# Minibinder design against ribonuclease VapC

The target was ribonuclease VapC from Chloroflexota.

Target sequence: MTCFLDANVAIHALGNDGNAAPPCQEILNLGEAHPGACRTSAEVFQEVLHVLGRQQLRSRLAVTLRLLDGATGRNAASLLRSDVLRAATADLPPNLQARDRVHLAVMARLGITSIISTDRAFDGIPGITRLDPLTLDSWRDTVFTATP

Starting minibinder: HSRRRSRRESDEEIEELLDSISSRIAFSAFYILRLIDSGGGGGSEEEKKEIIRKALRKMDKKDARAVKALLAVMLEEDEEEEEEQ

The two are predicted to dock like this:
């Protein structure tokens, strides 16, 4: 089972942002140790760049992006024009931000239905399971298995 | 003189270093940076060096060497950005 890793996991892990930082760091560690468990996309990298780049700490940003790359099997999917166009017309709740709609479009293209995210906006979307970092212990053994 | 040529080569060296660094090493470096930021705010260079030295001493030699190398890169670029502001 492959999960999609949302940008907020990396942002919490390296941004020292409250009680989500420790479980998000552990998720990045687990993704690195279990290649193929997590995947992400170039849009997630751009989101991390946008959010953290406002601080103008280039070296810390570069480290964060490399950790994200390692945690997702060095296999981030390109963002396609068609992902964005489908995101614009998808039948999704109107309160979803444009970026979240793009993540879901990429997930659909990759055949991924689980997203590791602190964003509750993914709750209640038909066919999508949100895996909350704050409850990591409840799902970690399902996602991060010692499979050959 | 350590101007743009050195900075560009440093960026390429940073990428190569980061491609080989494990999450454990990177999180250790970020932890030490947080100690520097929270422990002093605007502390002297000697206070920053002492924080780094004490933290590295608690690691095995291989990890300490990797963390020290990463910190050197990260702190050097932070200093360059401060001067540009």

All structures and binding effects described here were computed, not measured.

## Step 1

S23->P was predicted to give a better binder. Early in binder helix 2, serine had hydrogen-bonded to target N29 and E32. Proline lay against both and also reached target L67, while binder F27 lost touch with N29. A compact nonpolar ring, well suited to the start of a helix, seemed to serve this partly hydrophobic patch better than a hydroxyl. The substitution was carried forward.

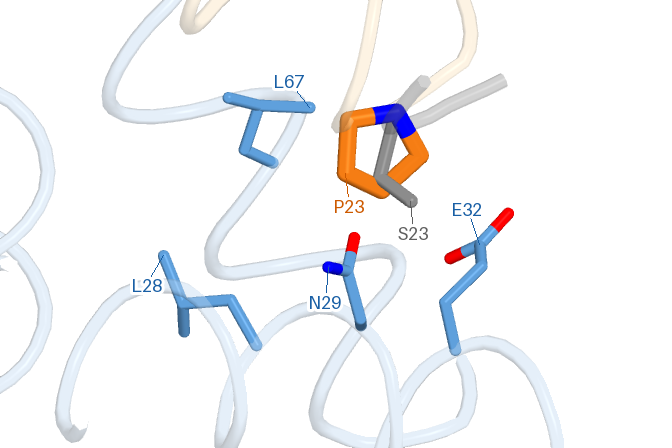
S23->P near target L28, N29, E32 and L67, with the old side chain gray, the new one orange and target residues blue. In every panel, a dashed line is a polar contact in that particular model; the text goes by what most predictions agree on, which may be fewer bonds.

## Step 2

Predicted engagement of the target by the R34->Q + M74->V variant waned. In binder helix 2, R34 had touched target N16 and D17, whereas glutamine kept only N16. In helix 4, the shorter valine only grazed target S59 and R60, where methionine had rested, and binder E77 lost its packing against S59. Either substitution could have been responsible, and neither was kept.

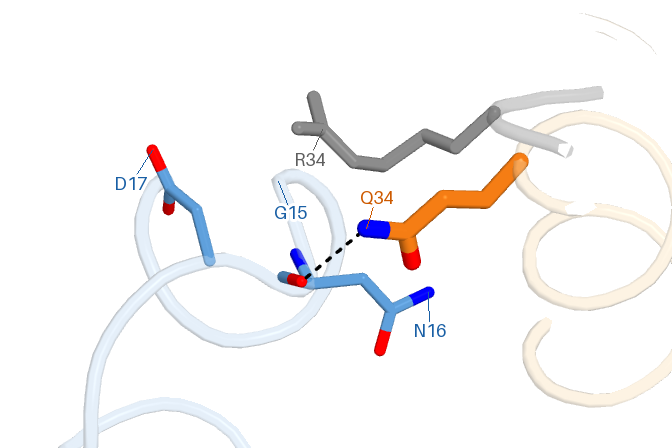
R34->Q beside target G15, N16 and D17.

## Step 3

In this model, S10->R + I14->L appeared to leave the binder much better at binding the target. Both lay in binder helix 1, where position 10 had no lasting target contact and position 14 met target S59 before and after. Binder L70 gained target V63, while binder L33 left target R60 and binder E77 lost its salt bridge to target R58. Leucine favors helices more than isoleucine does, but the contacts did not explain so large a gain. Both substitutions joined the running best.

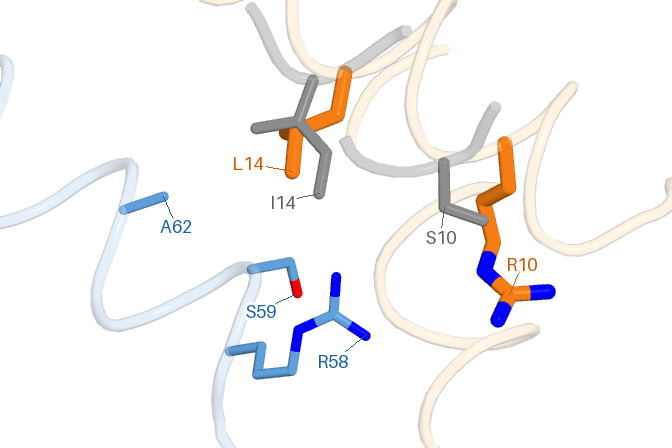
I14->L and S10->R with target R58, S59 and A62.

## Step 4

D19->W + E77->Q pushed predicted binding downward. Tryptophan in binder helix 1 gave up a salt bridge to target R66 and merely brushed that residue. In helix 4, glutamine still touched target S59 but lacked the glutamate's hydrogen bonds to it. New contacts from binder helix 2 to target G15 and R60 apparently did not make up for removing these acids from an arginine-rich surface. The pair was dropped.

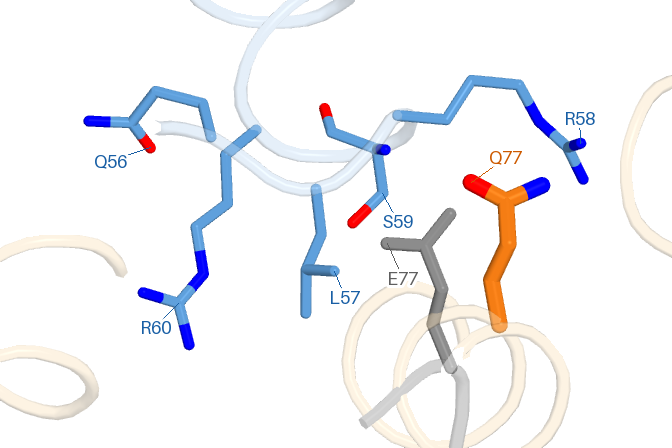
E77->Q alongside target Q56, L57, R58, S59 and R60.

## Step 5

In this binder, E13->A + K49->E + D78->Q boosted predicted binding. Binder positions 13 and 49, in helices 1 and 3, stayed clear of the target. In helix 4, Q78 replaced a salt bridge to target R60 with a hydrogen bond and was long enough to lie against target L57. Binder D37 paired with R60, while binder M74 and E81 gained target S59 and L57, respectively. This broader coverage may have helped, though no substitution was isolated. All three were kept.

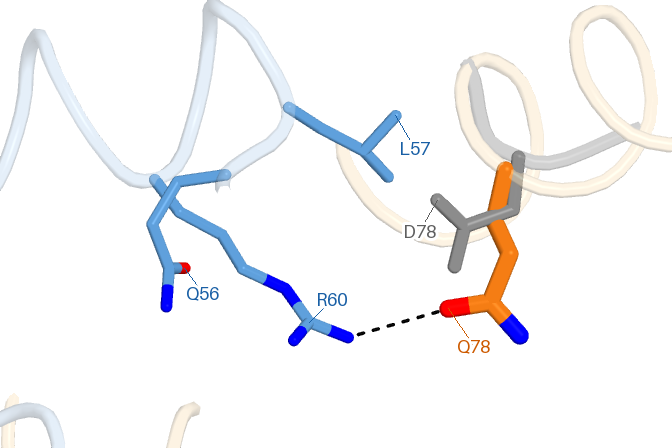
D78->Q with target Q56, L57 and R60.

## Step 6

L14->A + D37->E probably made a much worse binder, according to the prediction. In binder helix 2, E37 preserved the salt bridge to target R60. In helix 1, however, alanine no longer reached target S59. Binder L18 also lost its packing on target A62 and R66, and binder L70 lost target V63. Shrinking the leucine, and so loosening helix 1, was the more plausible cause. Neither substitution was kept.

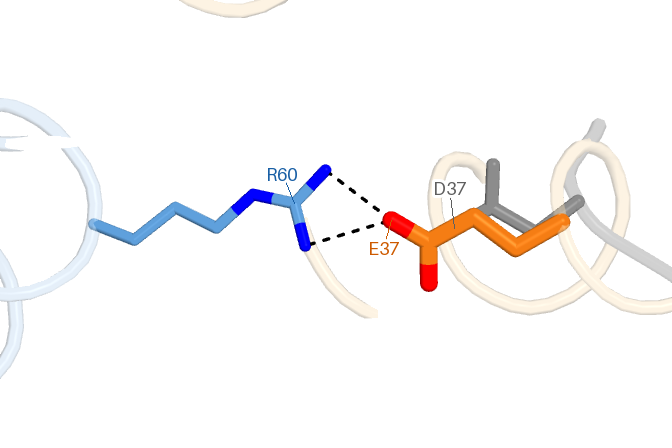
D37->E and target R60.

## Step 7

Modelled engagement by the S2->K + R34->Q + E81->I variant persisted essentially unchanged. Binder position 2, in the N-terminal tail, remained off the interface. Q34 hydrogen-bonded to target N16, which arginine had only skimmed. Meanwhile, helix 4 loosened: I81 scarcely met target L57, binder M74 and E77 lost packing on target S59, and binder Q78 lost its bond to target R60. Gains and losses may have cancelled, and the running best stood.

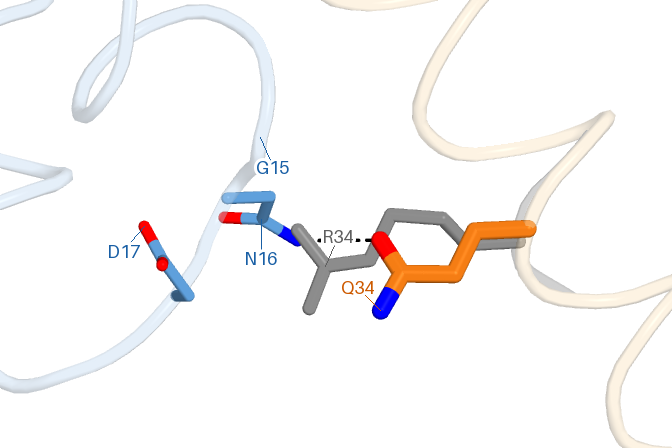
R34->Q near target G15, N16 and D17.

## Step 8

In this model, I21->F + F27->H + E77->Y appeared to leave the binder far worse at binding. No reliable bound arrangement emerged, so only the old contacts could be read. Binder I21, in a loop, had rested on target R66, and binder F27 had covered target L14, Q25, L28 and L67. Binder E77 had hydrogen-bonded to target R58 and S59. Histidine plausibly suited the leucine patch poorly, and tyrosine lacked the carboxylate, but the blame could not be divided. All were discarded.

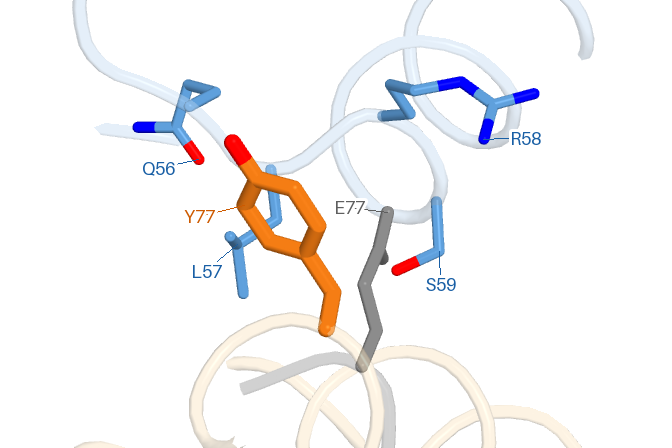
E77->Y laid onto the earlier design's pose, with target Q56, L57, R58 and S59.

## Step 9

F30->N + V73->A pushed predicted binding sharply downward. From binder helix 2, F30 had spanned target L14, R60 and V63, while the small, polar asparagine retained only L14. In helix 4, position 73 lost a marginal contact with target S59, binder M74 withdrew from S59 and R60, and binder Q78 lost its bond to R60. Removing the ring from a largely nonpolar site probably mattered most. The pair was rejected.

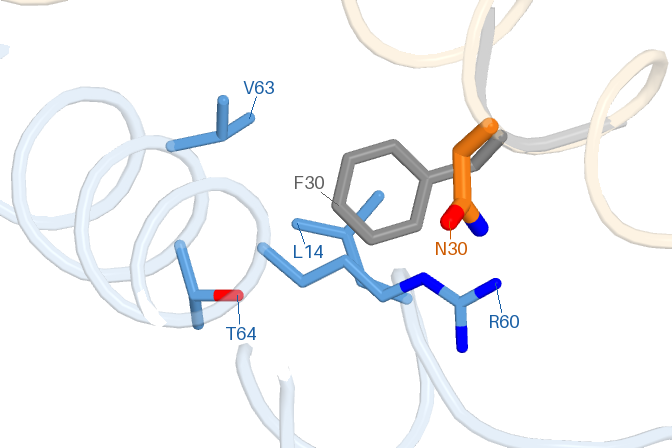
F30->N with target L14, R60, V63 and T64.

## Step 10

In this binder, S20->H + K62->E + Q78->E did not appreciably alter predicted binding. Binder positions 20 and 62, in helices 1 and 4, never settled on the target. E78 still lay against target L57 but, despite its charge, did not retain the hydrogen bond to target R60, and binder D37 lost its salt bridge there. These polar links to R60 therefore looked dispensable. The running best was retained.

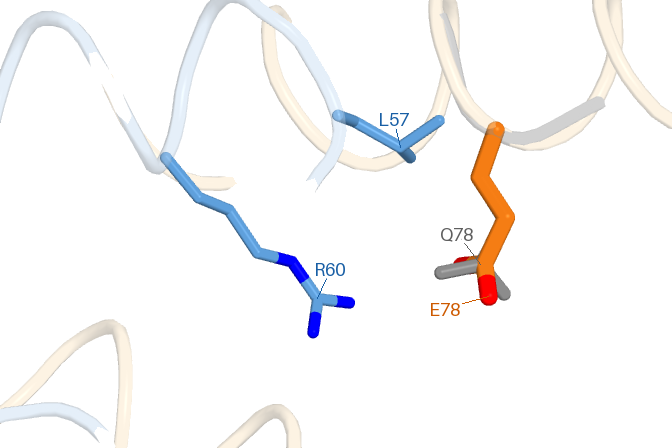
Q78->E beside target L57 and R60.

## Step 11

The prediction marked L18->F + V73->R as probably a much worse binder. In binder helix 1, L18 had nestled against target A62, V63 and R66. Phenylalanine kept the backbone hydrogen bond to R66 but packed only on A62, suggesting that the rigid ring fitted badly. R73 found no stable partner, binder M74 lost target S59 and R60, and binder E77 lost target L57. Either substitution could have disturbed the fit, and both were dropped.

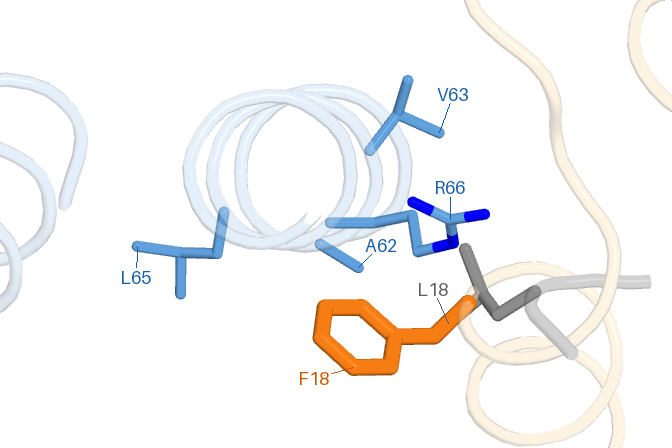
L18->F with target A62, V63, L65 and R66.

## Step 12

Predicted engagement by the R34->Q + G40->A variant remained about the same. Binder Q34 again hydrogen-bonded to target N16 and this time also packed against it. Binder loop position 40 stayed away from the target, and binder L70 lost target V63. As in step 7, an amide suited N16 without bringing a net gain, so the running best stood.

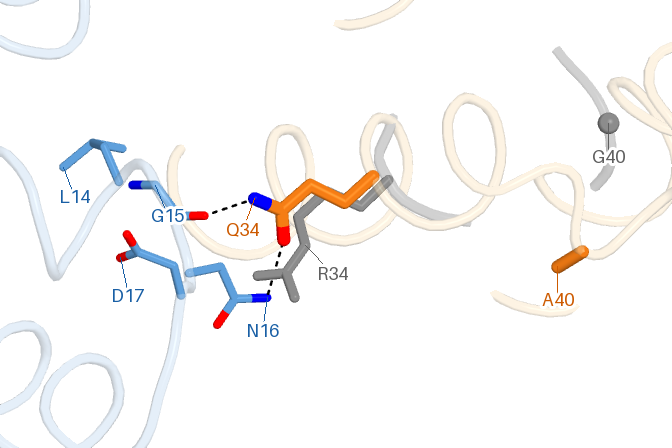
R34->Q and G40->A with target L14, G15, N16 and D17.

## Step 13

In this model, R7->K + P23->Q + E77->R appeared to leave the binder much poorer at binding, and the complex could not be placed with confidence. Lysine kept the positive charge that binder R7 had held near target R58. Glutamine removed the proline that had met target N29, E32 and L67. Arginine reversed the charge of binder E77 beside target R58 and S59. Both lost packing and charge repulsion were plausible causes, and nothing was kept.

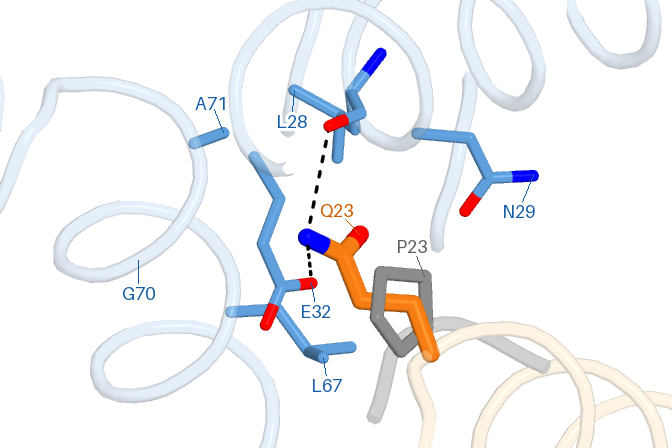
P23->Q with target L28, N29, E32, L67, G70 and A71.

## Step 14

D19->E + A26->I pushed predicted binding upward. Binder D19 had by then only grazed target R66, and glutamate made no lasting contact. In helix 2, isoleucine kept alanine's contact with target L67 and extended to target V63, plausibly filling spare hydrophobic space. Binder I21 and R34 gained hydrogen bonds to target R66 and N16, respectively. Binder L70 lost V63, and binder D37 and Q78 lost their links to target R60. Both substitutions entered the running best.

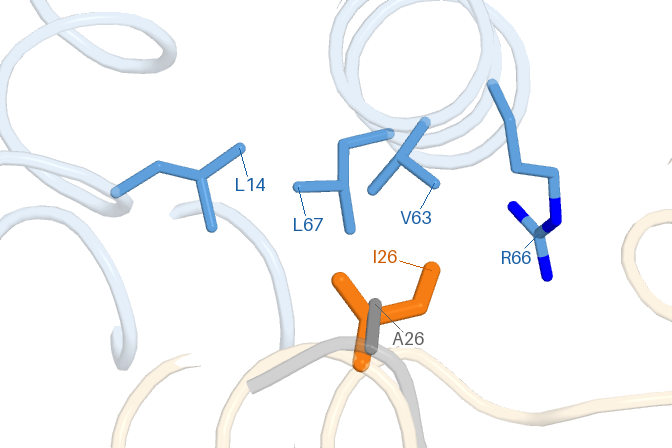
A26->I among target L14, V63, R66 and L67.

## Step 15

In this binder, S20->H + M74->V + E81->I left predicted binding about where it was. Binder position 20 remained off the interface. In helix 4, M74 had only skimmed target L57, S59 and R60, and valine still skimmed L57 and S59. I81 kept target L57, while binder R34 lost its hydrogen bond to target N16. Unlike in step 2, the methionine had little contact to lose, which may explain the tolerance. The running best stayed.

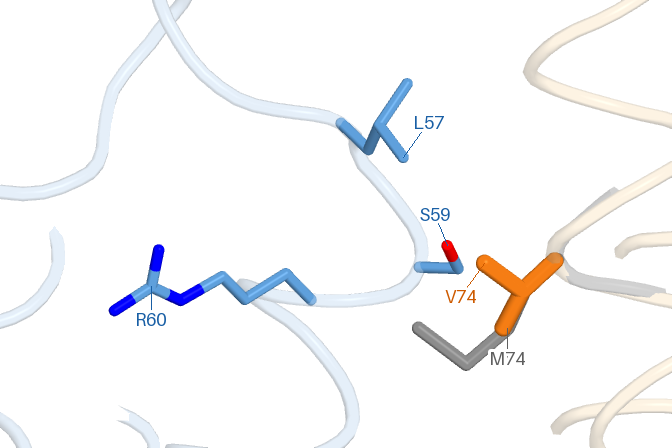
M74->V near target L57, S59 and R60.

## Step 16

E81->I + E82->A was predicted to be probably a neutral change. Near the end of binder helix 4, isoleucine leaned on target L57 as glutamate had, and position 82 had no persistent contact in either form. Neither negative charge seemed necessary, and the pair was not adopted.

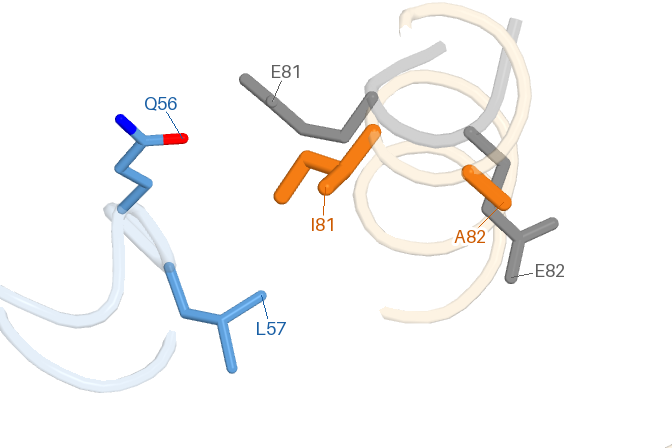
E81->I and E82->A beside target Q56 and L57.

## Step 17

Modelled engagement by the L18->A + R24->Y + E77->H variant waned markedly. Binder A18 kept target V63 and R66 but lost A62, and Y24 in helix 2 gave up a faint contact with target N29. Binder H77 merely touched target S59, losing the glutamate's hydrogen bonds to R58 and S59 and its packing on L57 and R58. A new bond from binder E81 to the R58 backbone evidently did not compensate. With positions 18 and 77 both weakened, the cause remained ambiguous, and the variant was dropped.

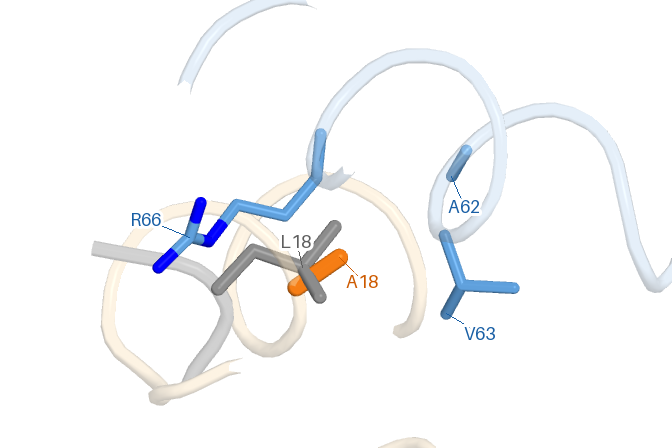
L18->A with target A62, V63 and R66.

## Step 18

In this model, E81->I appeared to leave the binder no better or worse at binding. Isoleucine held target L57 and additionally touched target Q56. Tested alone, it suggested that extra hydrophobicity at this edge of the interface offered little. It was not kept.

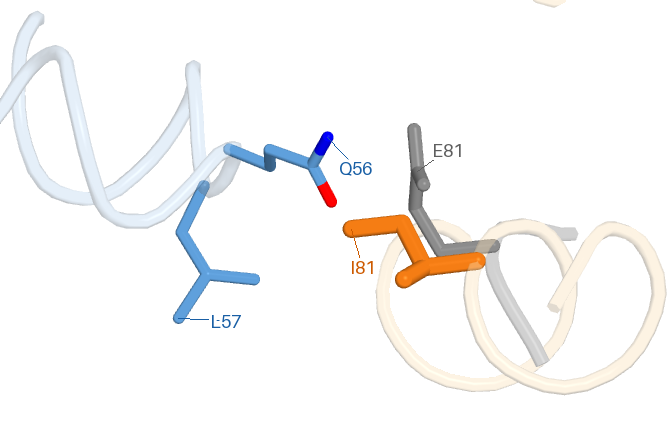
E81->I next to target Q56 and L57.

## Final design

The best design came from step 14 and carried S10->R + E13->A + I14->L + D19->E + S23->P + A26->I + K49->E + D78->Q. It was predicted to bind far better than the start, with a confidently modelled interface.

Final sequence: HSRRRSRRERDEALEELLESISPRIIFSAFYILRLIDSGGGGGSEEEKEEIIRKALRKMDKKDARAVKALLAVMLEEQEEEEEEQ

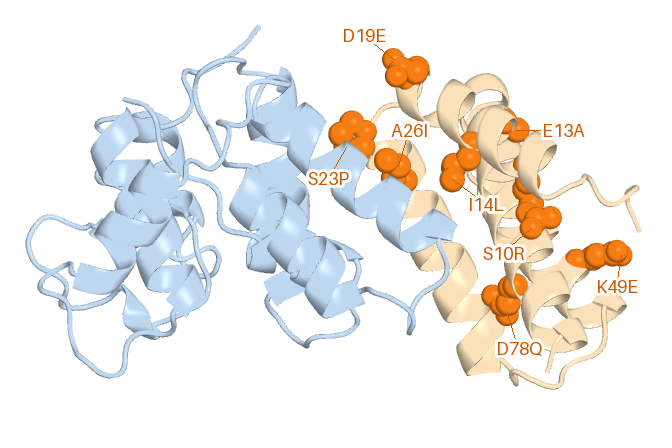
The whole final complex, with the target pale blue, the binder pale orange and side chains that differ from the start as orange spheres.

## What the predictions favored

The predictions favored nonpolar coverage of target L14, L28, V63 and L67 by binder helix 2. That meant proline at 23, a larger aliphatic residue at 26, and phenylalanines at 27 and 30. On binder helix 1, they favored leucine at 14 against target S59 and at 18 against target A62, V63 and R66. Apart from proline 23, these preferences were inferred from combined substitutions.

The main polar anchor appeared to be binder E77, hydrogen-bonded to target S59 and the backbone of R58. Every variant that replaced it fared worse, although each also carried other substitutions. Binder D11 added a salt bridge to target R58 but was never varied.

The edges were more forgiving. In the running best's later forms, binder position 34 accepted arginine or glutamine, 78 glutamine or glutamate, and 81 glutamate or isoleucine. Salt bridges to target R60 and R66 were absent from the final design.

The predictions argued against polar replacements at binder positions 27 and 30, alanine at 14, either a ring or an alanine at 18, and any loss of the carboxylate at 77.